The starting design was a 64-residue minibinder with three helices, modelled against a pyridoxamine 5'-phosphate oxidase family protein from an Acidimicrobiia bacterium. All structures and outcomes described here were computed, and none was tested experimentally.

Target sequence: MEDLTKPRANALLENEPVGRLGVVSDGDPYVTGCSFVHHEGTVYLRTAPGKRLSAIEAHPRVCLEVSTWESSTGEWRSIVAMGTAHLVDDPDVEALAIRLLREKYRRITRSRLEMAPDEPGADGVVVAIDLDETSARTSGTGLDDGMNPGRL

Starting binder sequence: MIEEKEEELLELALKVMLTGKKKDAKKFEELYKELEESGDADLNSPDVIVAIKIFNVYLQDRNQ

Predicted structure:
């Protein structure tokens, strides 16, 4: 087990469709799945009004976890990133976040989605998370299948 | 043709993720139900699996 390099940690954020967002809700941990995009140290996601958004408004310190596991090789990669969240109220930043989300998800799914027939805006709120503390780990750079115990 | 509907399901999931709109979520649910009831779709296909994964994130978000 070893640390991920910064480029490989960034690649994990660029390529994984779903992460887990940890927030503090009335003093308790609360973890939910999120679709997200990372751009220049900031993570954007869209969220509906509800428990997660209320928790962020009350306590903006959050944690994003993203991981992947390849069963055929046994390779895994994981990032845990602390950050400070805020609600985006600038329409230009909101539009940027939605564009970045669209670009990421079209790329990683290879979708030919012709998004935005001109429907303005998105429902919900865009949240921006400025990442500041990151721990990134991997099973290692072994050959292509050094950690696949399922074969035996 | 079934593969076209599986790809359409994925595109709806992406649209729901981007827009958050209930109308798009309803279209996703209707198409998924159509595929499930037809019995022809491979609900384990890569496009369907990814579409469901993305849509479930939306549902968790909306249902809090």

Binder helix 1 laid L10, L14, M17 and L18 against a largely nonpolar target surface that included L101, Y105, T109 and L113. Helix 3 placed I54 on target Y105 and V57 on target V18, G33 and C34, while binder Q60, D61 and Q64 made polar contacts. Each trial applied replacements to the running best, initially this design, and was compared with it.

In trial 1, the K23N/V57W variant was predicted to bind far worse. No reliable pose emerged. Binder V57 had sat close against target V18, G33 and C34, where tryptophan was probably too large. Asparagine also lacked the charge behind the salt bridge from K23 to target E119.

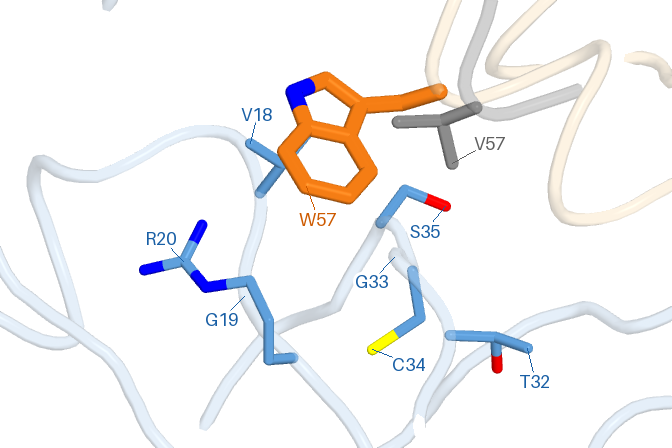
V57W near target V18, G33 and C34, with the old side chain gray, the new one orange and target residues blue. In every panel, a dashed line is a polar contact in that particular model; the text goes by what most predictions agree on, which may be fewer bonds.

With L10H/G20L introduced in trial 2, the predicted verdict was a large impairment. The model could not place the binder with confidence. Polar histidine may have been a poor substitute for L10 against target T109, or leucine may have strained the loop where G20 had grazed target R46 and D123.

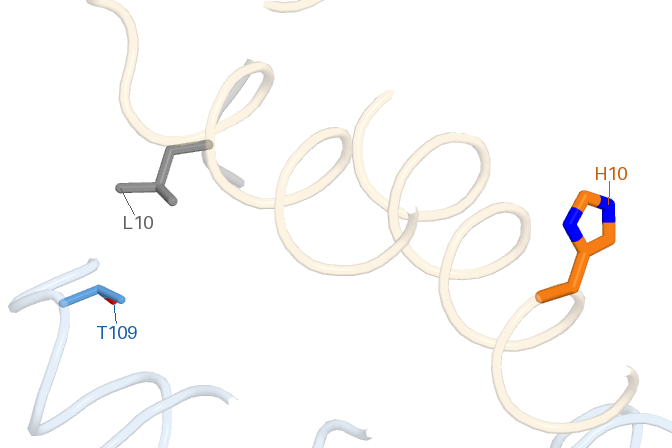
L10H beside target T109, with the variant laid onto the earlier design's pose.

Trial 3 assessed E11A/K23L, and the predicted verdict was a loss. Binder position 11 only brushed target S111 and L113, before and after. L23 made no lasting contact, so losing the salt bridge to target E119 was the likelier cost.

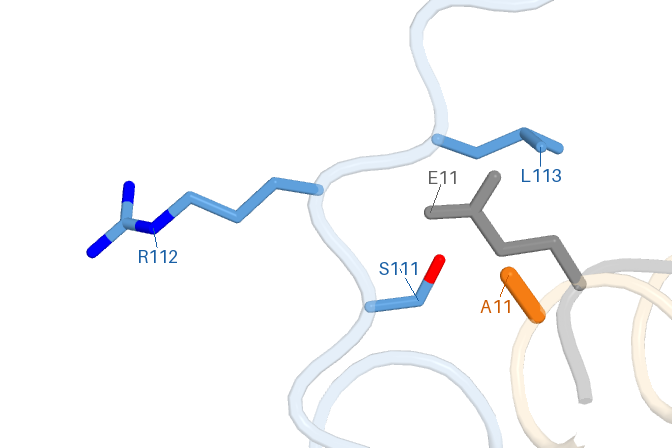
E11A beside target S111, R112 and L113.

The E11K/L14D variant of trial 4 was predicted to bind worse. Binder L14 had rested on target Y105 and L113, whereas D14 formed a salt bridge with target R102 and a hydrogen bond to S111. K11 remained peripheral. The pose shifted, separating binder M17 from target S35 and binder L18 from target L101, and the new polar contacts apparently did not compensate.

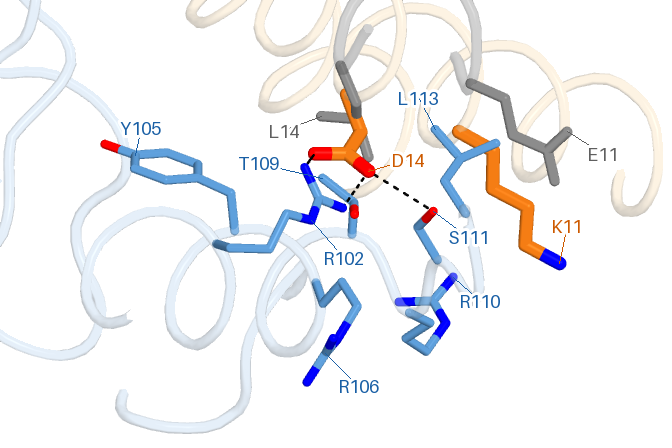
L14D and E11K near target R102, Y105, S111 and L113.

When trial 5 introduced L14R/M17K/K21V, a large impairment was predicted. The pose became uncertain. Charges now stood where binder L14 and M17 had covered target L101, Y105 and L113, and were probably costly to bury. Valine also could not reproduce the salt bridge from K21 to target D123.

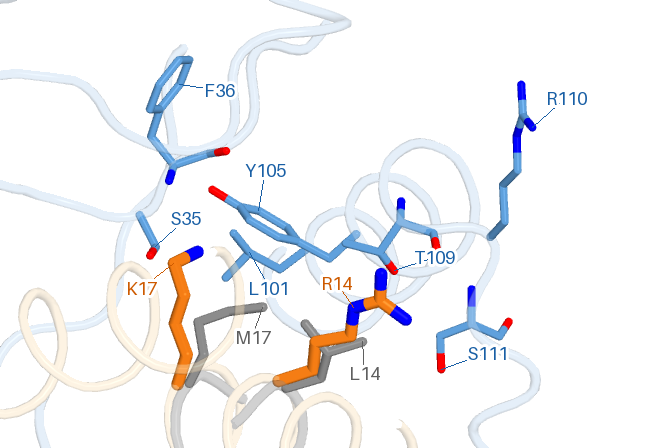
M17K and L14R near target S35, L101 and Y105, with the variant laid onto the earlier design's pose.

Trial 6 examined T19E/Q64W, and the computed verdict was a large loss. Binder position 19 gave up its backbone hydrogen bond to target D123 and brought an acid near target E119. W64 still met target Y30 but lacked the glutamine's packing and hydrogen bond with target R52. Either change could have been responsible.

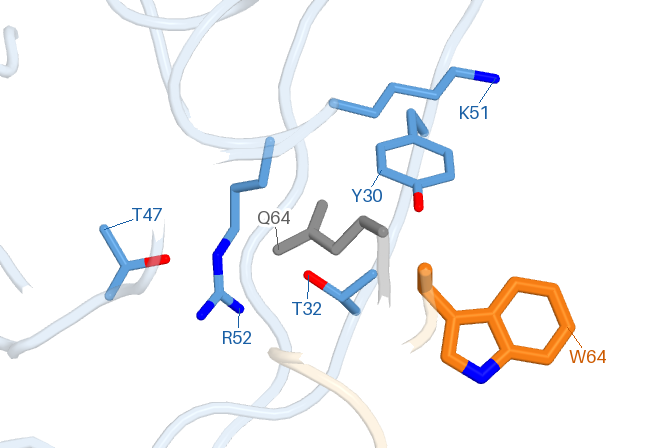
Q64W near target Y30, T47 and R52.

In trial 7, the L14A/V57A variant was predicted to bind far better. It became the running best. Binder A14 still touched target L113, and A57 kept the valine's contacts with target V18, G33 and C34. Elsewhere, binder E11 reached target S111, L18 reached target L113, and D47 formed a salt bridge with target R110. Smaller side chains may have let the helices settle closer, though neither replacement was tried alone.

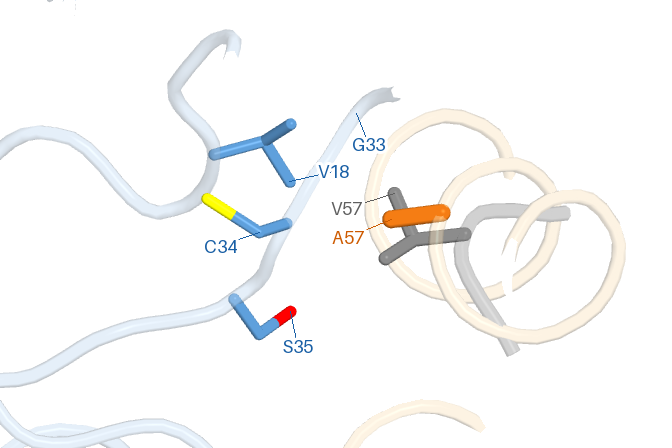
V57A against target V18, G33, C34 and S35.

With K15R/M17L/L18I introduced in trial 8, the prediction was impaired binding. Binder R15 made only glancing contacts, like the lysine before it. L17 stayed on target S35 and Y105 but lost a backbone hydrogen bond to target R46, and I18 exchanged target L101 and L113 for M115. This surface seemed sensitive to side-chain shape as well as hydrophobicity.

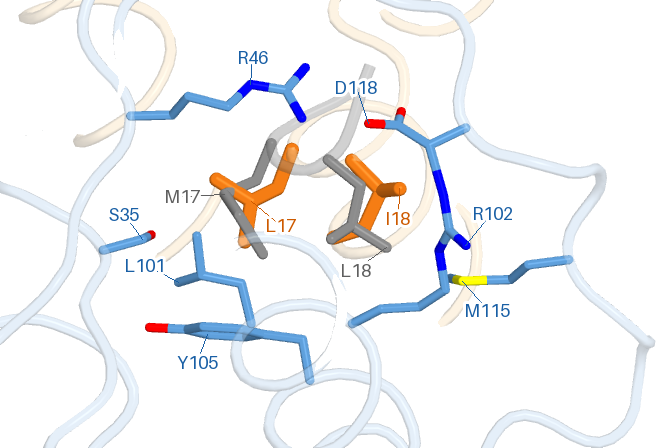
L18I and M17L near target S35, R46, L101 and Y105.

Trial 9 assessed K22E/D24Y/P46R/V50F, and the predicted verdict was a gain. This variant became the running best. Binder F50 extended the valine's contact with target P17 to I108. Binder R46, unlike the proline, hydrogen-bonded to the backbone of target I108, despite lying near the positive target R110. D24Y removed a negative charge near target E119, while position 22 stayed off the interface. Binder K53 also gained a salt bridge to target E16. Better coverage and charge matching may both have contributed.

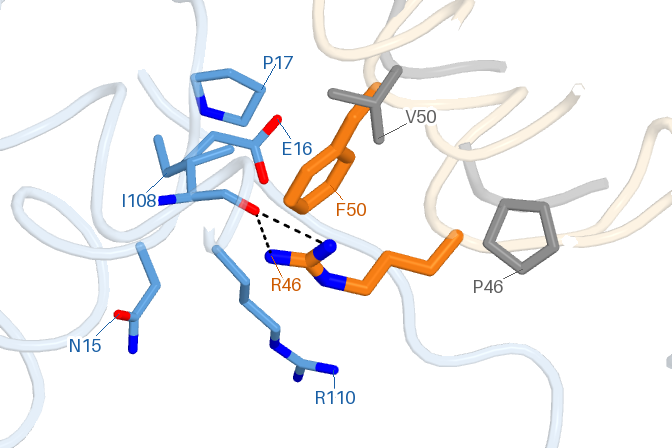
V50F and P46R near target P17, I108 and R110.

The E7K/A51G/Q60E variant of trial 10 was predicted to bind better. It was carried forward as the running best. Binder E60 kept the glutamine's hydrogen bond to the backbone of target G33 and added a salt bridge with target R20. K7, at a previously unengaged position, lay against target R110 and hydrogen-bonded to its backbone despite their like charges. Position 51 made no steady contact in either form. The new bonds plausibly explained the gain, but their shares were not resolved.

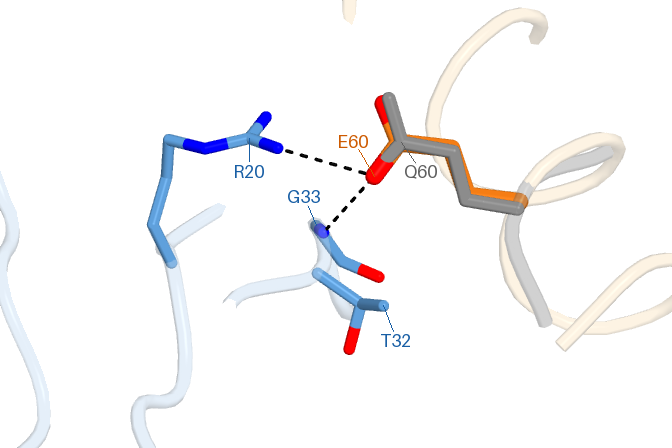
Q60E beside target R20, T32 and G33.

When trial 11 introduced M1S/A14I/R46P/E60Q, the computed verdict was a large impairment. The two reversions removed the hydrogen bond to target I108 and the salt bridge to target R20, while position 1 stayed clear of the target. Binder I14 added contact with target T109, but K7 left target R110 and E11 lost its packing on target S111, suggesting that the extra bulk displaced helix 1.

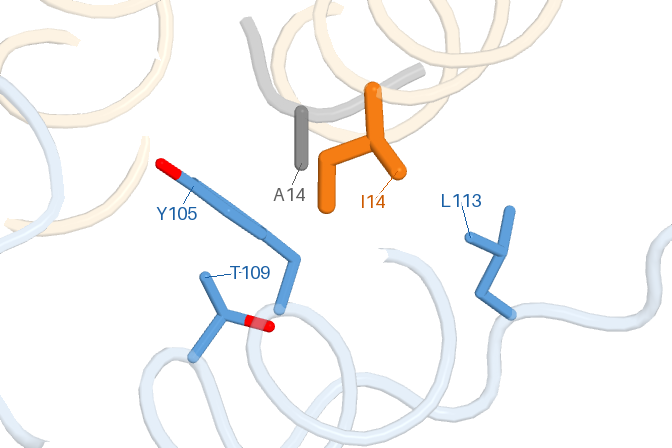
A14I against target Y105, T109 and L113.

Trial 12 examined F50I/E60F/D61S, and the predicted verdict was a large loss. Binder D61 had hydrogen-bonded to target T47 and the A48 backbone and paired with target R52. The short, neutral serine retained none of these bonds. F60 abandoned target R20 and G33, and I50 only skimmed target P17 and I108. All three replacements thus weakened the contacts of helix 3.

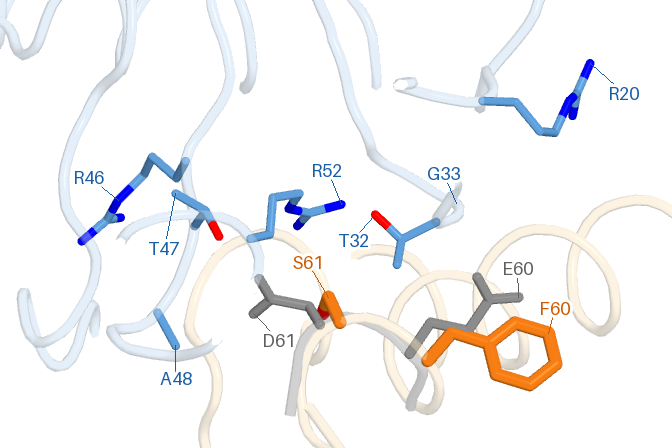
D61S and E60F near target R20, G33, T47, A48 and R52.

In trial 13, the E11A/K15E/D47N/E60K variant was predicted to bind far worse. No dependable pose was found. Binder D47 and E60 had paired with target R110 and R20, so neutralizing one and reversing the other probably hurt. Alanine could not supply the side-chain hydrogen bond from E11 to target S111, and K15E altered a residue that had lain along target L113 and M115.

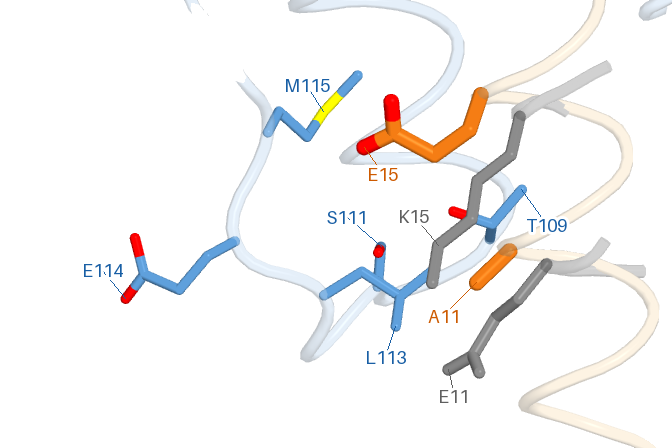
E11A and K15E near target S111, L113, E114 and M115.

With I54W/D61Y introduced in trial 14, a large impairment was predicted. The binder's placement was again unresolved. Tryptophan may have overfilled the space I54 had occupied among target P17, V18 and Y105, and tyrosine lacked the compact, charged group that had tied D61 to target T47, A48 and R52.

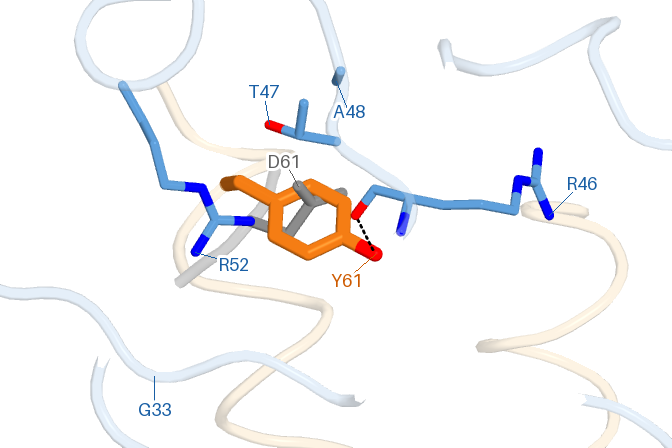
D61Y near target T47, A48 and R52.

Trial 15 assessed T19L/R46W, and the computed verdict was a large loss. Binder L19 kept the threonine's contact with target M115 and added E119. W46 rested on target I108 without the arginine's hydrogen bond to its backbone. These modest changes did not fully explain the size of the loss.

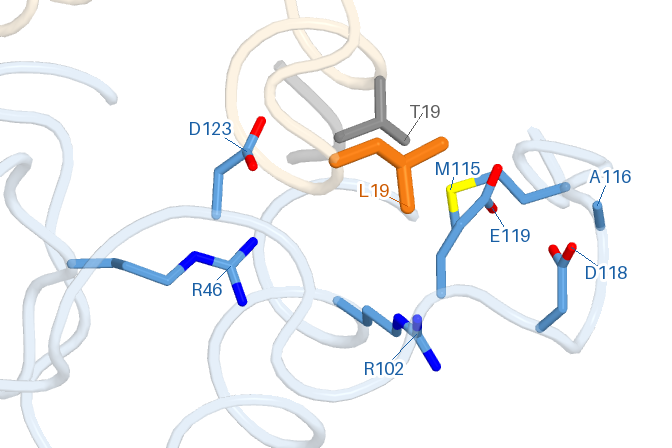
T19L near target M115, A116 and E119.

The A14T/F50T variant of trial 16 was predicted to bind worse. Binder T14 added contact with target T109, as isoleucine had, while L18 lost target Y105. T50 kept target P17 but no longer reached E16 or I108, and the salt bridge from binder K53 to target E16 disappeared. Position 14 may have been too crowded and position 50 underfilled.

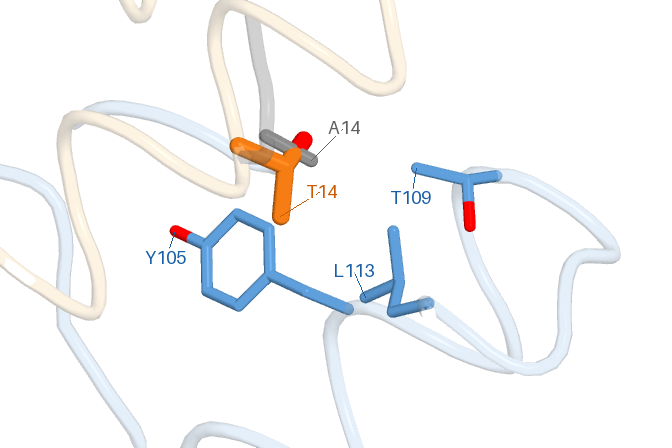
A14T against target Y105, T109 and L113.

The best design overall came from trial 10 and carried E7K/L14A/K22E/D24Y/P46R/V50F/A51G/V57A/Q60E. It was predicted to bind far better than the starting design, and its interface was modelled with confidence.

Final binder sequence: MIEEKEKELLELAAKVMLTGKEKYAKKFEELYKELEESGDADLNSRDVIFGIKIFNAYLEDRNQ

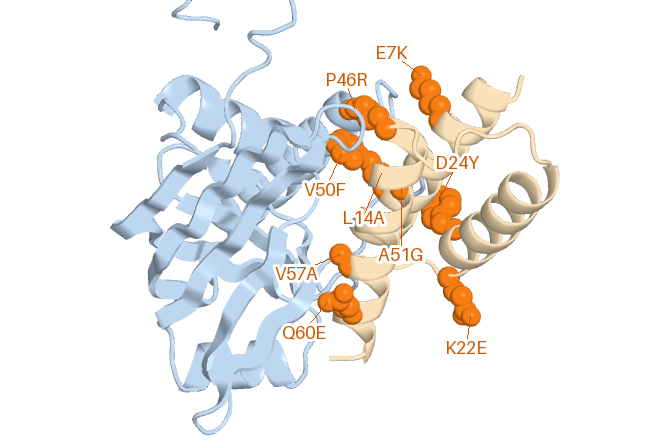
The final complex, with the target pale blue, the binder pale orange and side chains that differ from the start as orange spheres.

Because replacements always came in groups, preferences at single positions remained inferences. The predictions favored a nonpolar core in which binder L10, M17, L18 and I54 covered target T109, L101, Y105 and V18. They favored alanine at binder positions 14 and 57, facing target Y105 and L113 and the G33–C34 strand respectively, and a large aromatic side chain at position 50 spanning target P17 and I108.

Around this core, the predictions favored acids at binder positions 47, 60 and 61, opposite target R110, R20 and R52, and lysine at 53, opposite target E16. Hydrogen-bonding side chains suited binder K7, E11, R46 and Q64, which reached the target at R110, S111, I108 and the A48–L53 segment. The features to avoid, by these predictions, were charge at binder positions 14 and 17, added bulk at 14, 54 and 57, smaller side chains at 50, and loss of the acids or hydrogen-bonding groups toward the end of helix 3.